# Nanobody designs against a Clostridium ACT domain-containing protein

Target sequence: MEKVVNVNFNQGMDSMVRVLNYLRRKEIDVKSVNMEKVNGNDITVSISFHESVSEDKILSHFRKLYDVKDIQMM

Starting nanobody, numbered sequentially like the target: QVQLVESGGGLVQAGGSLTLSCVASGRTFSIKGVGWFRQAPGKEREFVAAIETVGGYTNYADSVKGRFTISRDDAKNTVYLQMNSLKPEETAVYYCAALLQVRLNFREEYFDYWGQGTQVTVSS

A model of the two together, with the target as the first chain:
């Protein structure tokens, strides 16, 4: 099953771009990115990861990123 | 859906130790993390420690780091809070609470289910 993470960013669009570029540089297998909520600098993005990407690995990456304010993963 | 029951509270002298237990029942497969909060008389409830089911990550309030240890036993659906070197100001009702979603911040608002609390009294 793919894994979906809702990500809230510290510095709006700038943070979002840096985080997405980080994921690209790390070659993490992202299936989709969907903007769920935009309210000024309060941006939440739904990121879907390929089923092969472990939940633990996803979390370890997001915990390191200053640009990530919080996440929500079921 | 999820029920949480705390135990292990009691009276202890300053410098002493206690272990709190939080037993979960019901739809425990949905639990993504368990946290401990405490509320002293006349104060707001504050975060103490949390442990997540994914990766086993732990988080502690600065005031308890190095003295408190949170752990879990998945076979028993139980989370433990080992409290060492207890101080009188740590007298409070201690609550366990469950997260149904993984979060990076342990805001009180994110916890969906709460236990009834267990009293910890630390005497001088």
């Amino acid at each position: 099953m793919e894994k979906v993470v809702n990500v809230n960013f510290n510095q709006g669009m700038d943070s979002m771009v840096r985080v997405l570029n980080y994921l690209r540089r790390k070659e993490i297998d992202v299936k989709s990115v969907n903007m769920e909520k935009v309210n000024g600098n309060d941006i939440t993005v739904s990121i879907s990861f390929h089923e092969s990407v472990s939940e633990d690995k996803i979390l370890s990456h997001f915990r390191k990123l200053y640009d990530v304010k919080d996440i929500q993963m079921m | 859906q999820v029920q949480l029951v705390e135990s292990g509270g009691g009276l202890v002298q300053a410098g002493g130790s206690l272990t709190l237990s939080c037993v979960a029942s019901g739809r425990t497969f949905s639990i993504k993390g368990v946290g401990w909060f405490r509320q002293a008389p006349g104060k707001e409830r504050e975060f103490v420690a949390a442990i997540e089911t994914v990766g086993g990550y732990t988080n502690y309030a600065d005031s308890v780091k190095g003295r408190f240890t949170i752990s879990r036993d998945d076979a028993k659906n139980t989370v433990y809070l080992q409290m060492n070197s207890l101080k009188p100001e740590e007298t409070a009702v201690y609550y366990c609470a469950a997260l149904l979603q993984v979060r990076l911040n342990f805001r009180e608002e994110y916890f969906d289910y709460w236990g009834q609390g267990t009293q910890v009294t630390v005497s001088s």

Every structure and outcome here is a computed prediction of the interface, not a laboratory measurement.

## Asn105 to Arg

The first candidate changes binder Asn105 in CDR3, which hydrogen-bonds to the backbone of target Lys69, lies against target Asp70 and bonds to it through its own backbone. This variant is predicted to lose affinity relative to the starting design, which remains the baseline. No reliable pose emerges, so the contacts cannot explain the loss.

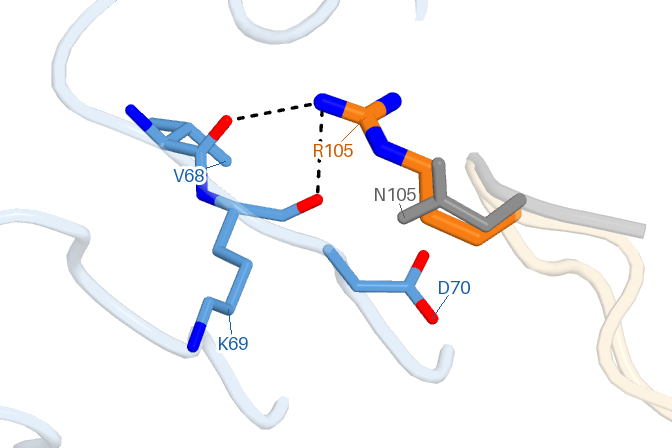
Asn105 to Arg beside target Val68, Lys69 and Asp70, with the old side chain gray, the new one orange and target residues blue. Each close-up shows one of several predicted models, with close polar atoms joined by dashes; the text follows the consensus of the predictions, so the two can differ.

## Val102 to Ile and Asn105 to Arg

Binder Val102 in CDR3 rests on target Leu59 and Met73 and forms a backbone-to-backbone hydrogen bond with Met73. Here it changes along with Asn105, the neighbor of target Lys69 and Asp70. The binder bearing both substitutions is expected to stick less well than the baseline. Its placement is uncertain, and adding Ile does not rescue the Arg variant.

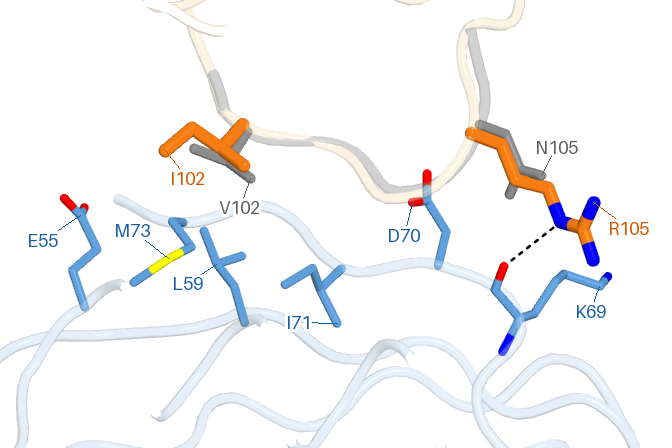
Val102 to Ile and Asn105 to Arg near target Leu59, Lys69, Asp70 and Met73.

## Val102 to Ile

On its own, this substitution adds one carbon to the binder side chain touching target Leu59 and Met73. The modelled grip loosens. Ile keeps Val's branched, hydrophobic character, and without a dependable pose the cause is unclear.

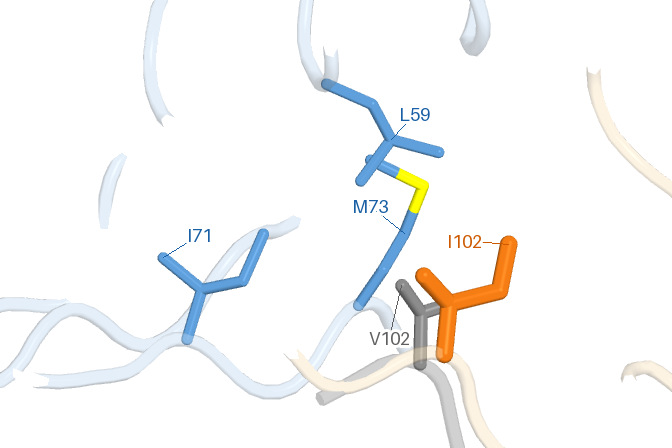
Val102 to Ile near target Leu59, Ile71 and Met73.

## Glu52 to Leu

Binder Glu52 in CDR2 forms a salt bridge with Arg63 on a target helix. With Leu there, predicted binding drops sharply, and the complex has no settled arrangement. Leu may give up the charge pair without supplying enough packing in return.

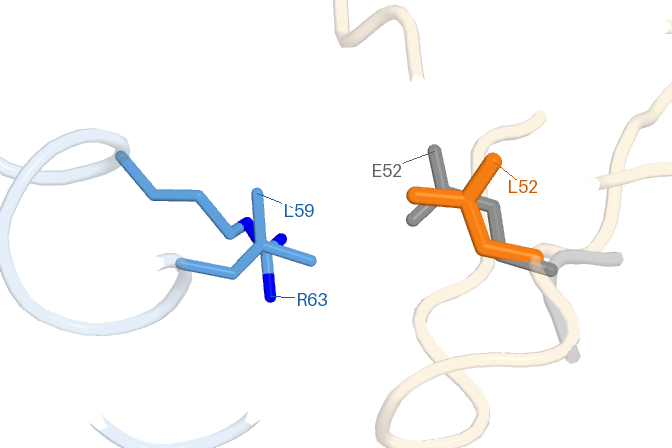
Glu52 to Leu near target Leu59 and Arg63.

## Asn105 to Gly

This candidate removes the binder side chain that meets target Lys69 and Asp70. It should bind less avidly than the baseline, according to the prediction. The pose is unresolved, but Gly cannot make a side-chain hydrogen bond and may leave CDR3 more flexible.

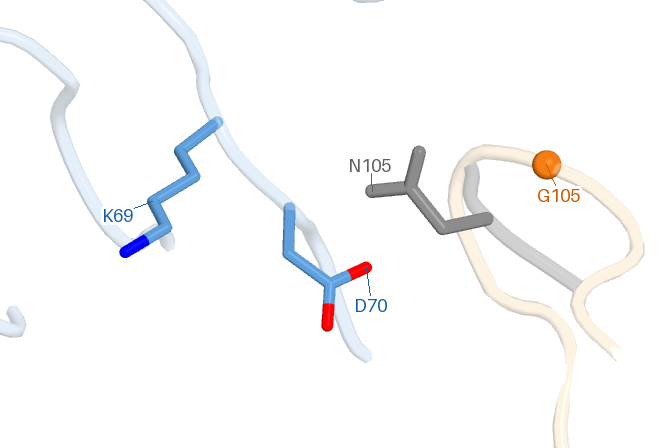
Asn105 to Gly beside target Lys69 and Asp70.

## Val54 to Asn

Binder Val54 in CDR2 sits against the target helix at Glu55, Asp56 and Leu59. For Asn, the computed verdict is weaker binding. No trustworthy pose shows why, though a polar amide may suit Leu59 less well than Val does.

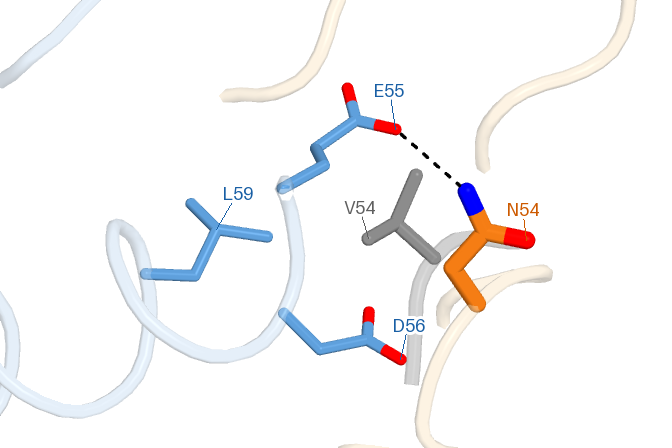
Val54 to Asn near target Glu55, Asp56 and Leu59.

## Glu52 to Tyr

An aromatic ring replaces the binder acid paired with target Arg63. This variant is predicted to gain a great deal of affinity and becomes the baseline.

Tyr52 gives up the salt bridge and leans on target Leu59. Binder Tyr57 now also reaches target Leu59 and Ser60, and binder Lys32 gains a salt bridge with target Glu55. The broad ring probably seats the nanobody against the helix in a way that the smaller Leu cannot.

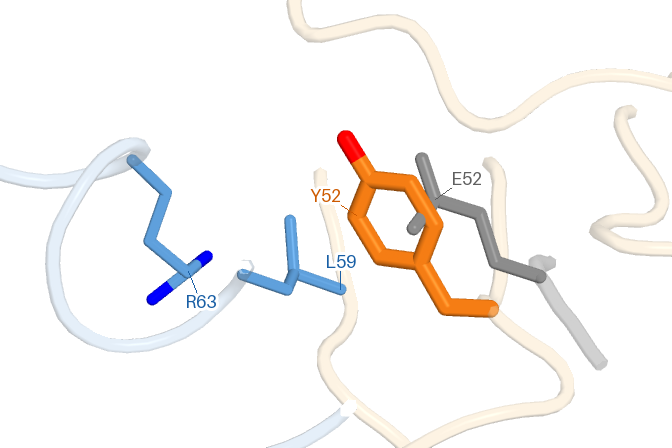
Glu52 to Tyr near target Leu59 and Arg63.

## Val102 to Ile, with Tyr52 present

In the new baseline, binder Val102 touches target Leu59, Ile71 and Met73. The binder bearing Ile is expected to stick about as well as the baseline, so Val stays. Ile keeps Leu59, Met73 and the backbone bond while trading target Ile71 for Glu55, apparently an even exchange. The same substitution hurts in the starting design, so its effect depends on the surrounding sequence.

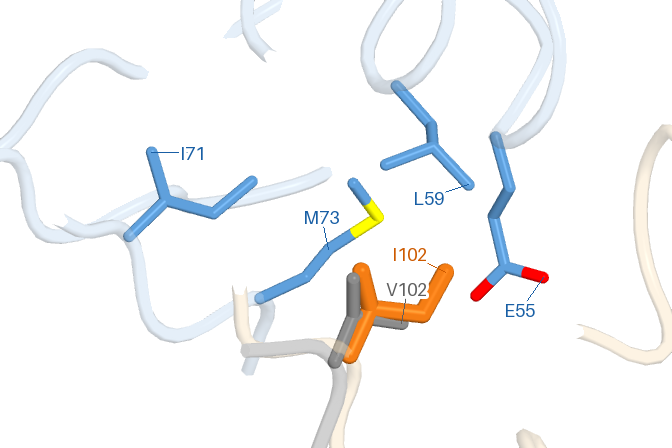
Val102 to Ile among target Glu55, Leu59, Ile71 and Met73.

## Tyr52 to Met and Val102 to Gln

Both binder residues touch target Leu59, and Val102 also meets target Ile71 and Met73. The modelled grip loosens greatly, and no convincing pose remains. Losing the ring or putting an amide into a hydrophobic patch could each be responsible.

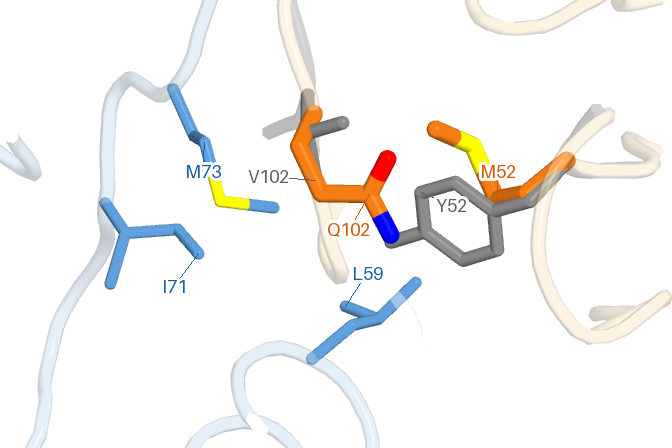
Tyr52 to Met and Val102 to Gln, overlaid on the earlier design's pose, near target Leu59, Ile71 and Met73.

## Leu100 to Arg and Asn105 to Arg

Binder Leu100 in CDR3 only grazes target Met74, while Asn105 bonds to the backbone of target Lys69 and lies against target Asp70. Predicted binding rises, and both substitutions join Tyr52 in the baseline.

Arg100 still only brushes Met74. Arg105 keeps the earlier contacts, adds packing against Lys69 and bonds to Asp70 through its backbone. Its long side chain may fit this strand once Tyr52 has seated the binder, which would reconcile this result with its earlier losses. Neither Arg is tested alone in this background, however, so the gain belongs to the pair.

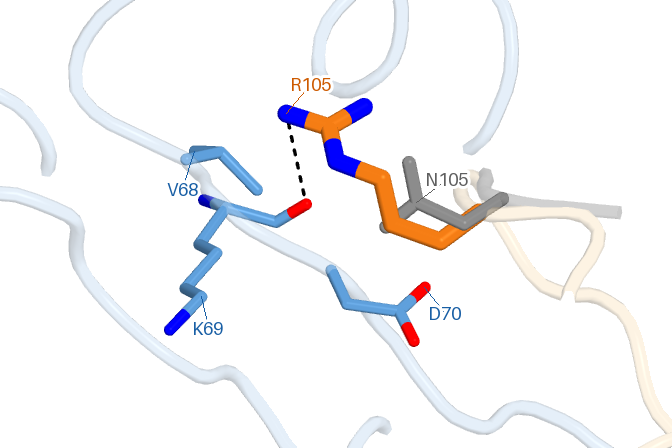
Asn105 to Arg beside target Val68, Lys69 and Asp70.

## Tyr57 to Ser and Val102 to Leu

Binder Tyr57 in CDR2 hydrogen-bonds to target Asp56 and covers target Leu59, Ser60 and Arg63. Val102 occupies the target's Leu59, Ile71 and Met73 patch. This candidate should bind far less avidly than the baseline, by the computed estimate.

Ser57 hardly reaches Arg63, and Leu102 keeps Met73 but exchanges Leu59 and Ile71 for target Glu55. Binder Lys32 and Gln101 lose their packing on target Met74. At target Asp70, binder Arg103 loses its salt bridge while binder Tyr110 gains a hydrogen bond. Reduced cover of the helix is a likely cause, and either substitution could contribute.

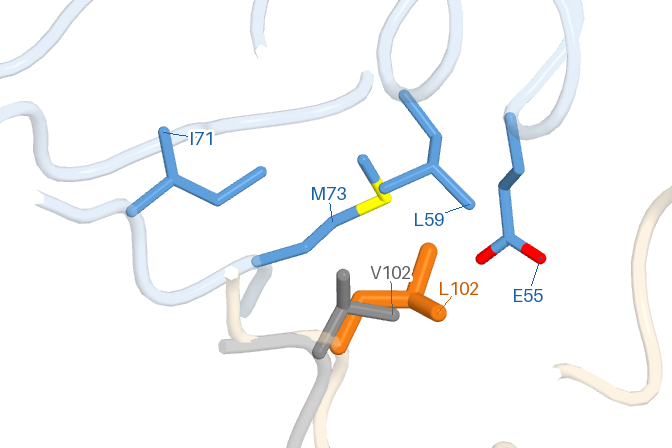
Val102 to Leu among target Glu55, Leu59, Ile71 and Met73.

## Phe29 to Ser and Val102 to Ile

Binder Phe29 in CDR1 has no lasting target contact, whereas Val102 touches target Leu59, Ile71 and Met73. The prediction puts binding about level, and the baseline stands. Ser29 also makes no steady contact and Ile102 retains all of Val's partners, which probably explains the similar result.

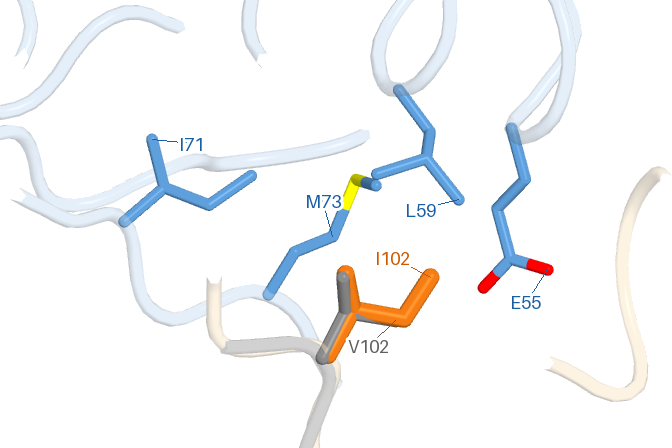
Val102 to Ile near target Glu55, Leu59, Ile71 and Met73.

## Tyr57 to Asp

A short acid replaces the binder ring spanning target Asp56, Leu59, Ser60 and Arg63. This variant is predicted to lose much of its affinity.

Asp57 forms a salt bridge with Arg63 but leaves the other three residues. Binder Asn59 and Tyr110 gain hydrogen bonds to target Arg63 and Asp70, respectively. Meanwhile, binder Val102 parts from target Ile71, and binder Lys32 and Gln101 stop packing on target Met74. The new polar contacts appear unable to replace the ring's broad coverage.

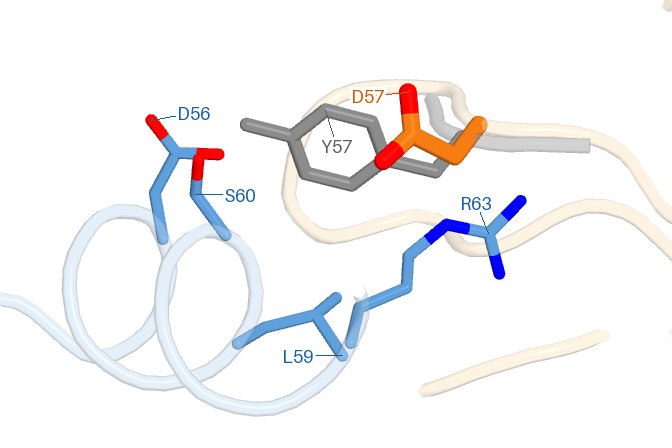
Tyr57 to Asp beside target Asp56, Leu59, Ser60 and Arg63.

## Arg103 to Gln and Tyr110 to Phe

In CDR3, binder Arg103 forms a salt bridge with target Asp70 and rests on target Gln72, while binder Tyr110 just skims Asp70. The binder bearing both substitutions is expected to stick far less well than the baseline. Gln103 keeps Gln72 but loses the salt bridge, and Phe110 remains marginal. The missing charge is a plausible cause, though its effect cannot be separated from that of the missing hydroxyl.

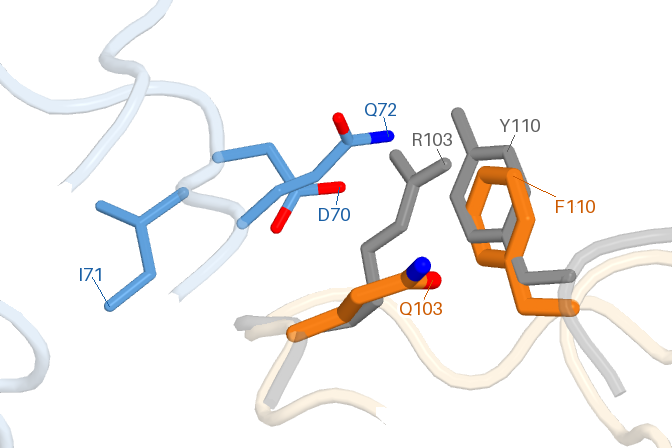
Arg103 to Gln and Tyr110 to Phe near target Asp70, Ile71 and Gln72.

## Lys32 to Ser and Arg105 to Thr

Binder Lys32 in CDR1 pairs with target Glu55, lies against target Met74 and bonds to its backbone. Binder Arg105 runs along target Lys69 and Asp70. The modelled grip loosens markedly.

Ser32 holds no steady contact, and Thr105 hydrogen-bonds to Asp70 but leaves Lys69. Binder Gln101 and Leu104 also lose packing on target Met74 and Asp70, respectively. Shortening both side chains probably releases two edges of the interface at once.

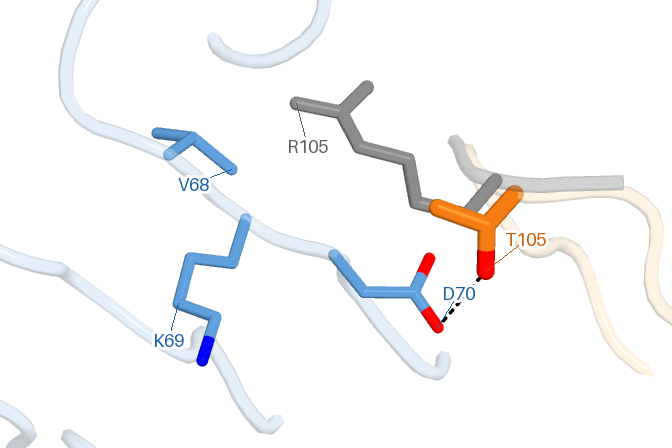
Arg105 to Thr beside target Val68, Lys69 and Asp70.

## Gly55 to Ala and Arg103 to Lys

Binder Gly55 in CDR2 makes only glancing contact with target Asp56, and binder Arg103 engages target Asp70 and Gln72. Predicted binding drops steeply, with no reliable pose to explain it. Lys preserves the charge, so the trouble may lie in losing Arg's flat guanidinium group or in Ala restricting the loop.

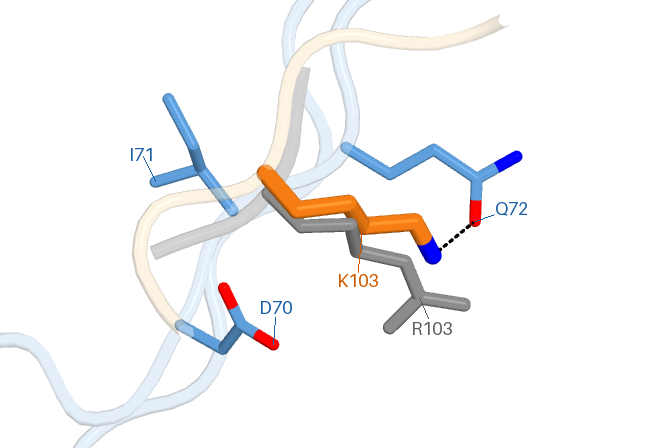
Arg103 to Lys near target Asp70, Ile71 and Gln72.

## Val102 to Ile, with Tyr52, Arg100 and Arg105 present

This candidate changes only the binder Val that sits among target Leu59, Ile71 and Met73. It should bind about as avidly as the baseline, the prediction says, so Val stays.

Ile again trades target Ile71 for Glu55 and keeps the backbone bond to Met73. Binder Tyr110 gains a hydrogen bond to target Asp70, while binder Arg103 loses its salt bridge there and binder Lys32 loses packing on target Met74. These shifts seem to balance, suggesting that the salt bridge is not indispensable.

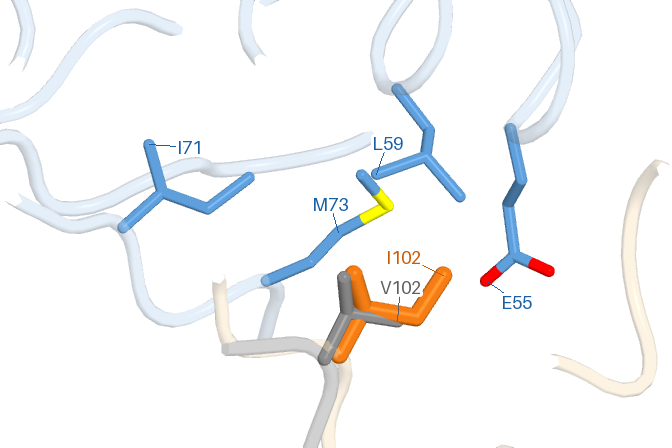
Val102 to Ile among target Glu55, Leu59, Ile71 and Met73.

## Tyr52 to Ser and Arg103 to Leu

Binder Tyr52 rests on target Leu59, and binder Arg103 meets target Asp70 and Gln72. The computed verdict is much weaker binding, and the binder finds no definite position. Removing the ring and removing the charge may both contribute.

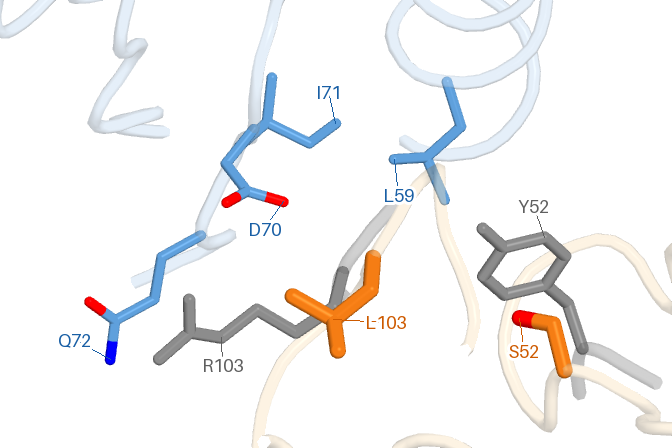
Tyr52 to Ser and Arg103 to Leu near target Leu59, Asp70, Ile71 and Gln72.

## What this target wants from a binder

The best design carries Glu52 to Tyr, Leu100 to Arg and Asn105 to Arg. It has a confidently modelled interface and is predicted to bind far better than the start.

Final sequence: QVQLVESGGGLVQAGGSLTLSCVASGRTFSIKGVGWFRQAPGKEREFVAAIYTVGGYTNYADSVKGRFTISRDDAKNTVYLQMNSLKPEETAVYYCAALRQVRLRFREEYFDYWGQGTQVTVSS

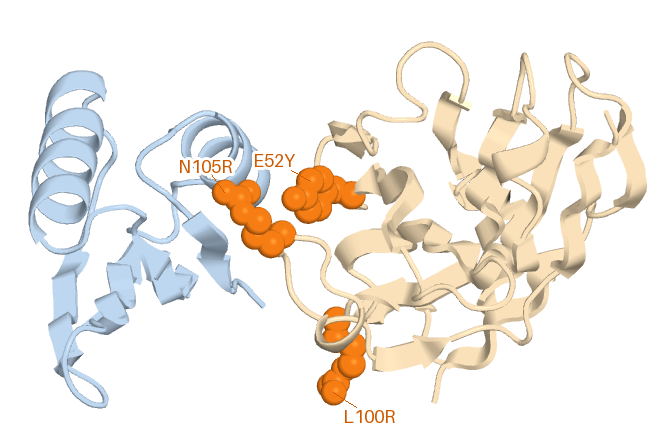
The final complex, with the target pale blue, the binder pale orange and side chains that differ from the start as orange spheres.

On the target helix, the predictions favor aromatic coverage around Leu59 by binder Tyr52 and Tyr57, with a small hydrophobic Val54 alongside. At both aromatic positions, Tyr outperforms an acid paired with target Arg63.

Along the target strand and the adjoining Met73, they favor keeping the CDR3 backbone bonds and a branched hydrophobic residue at binder position 102. Val suits it, and Ile matches Val once Tyr52 is present. Binder Gln101 and Leu104 also contact this strand, but their alternatives are untested.

At the edges, the predictions favor long, basic binder side chains: Lys32 by target Glu55 and Met74, Arg103 by target Asp70, and Arg105 along target Lys69, accompanied by Arg100. This evidence comes from paired substitutions, and Arg105 alone weakens the starting design's predicted binding.

The changes to avoid, on these predictions, are removing either CDR2 ring, putting polar amides against target Leu59, and shortening the basic side chains at the rim.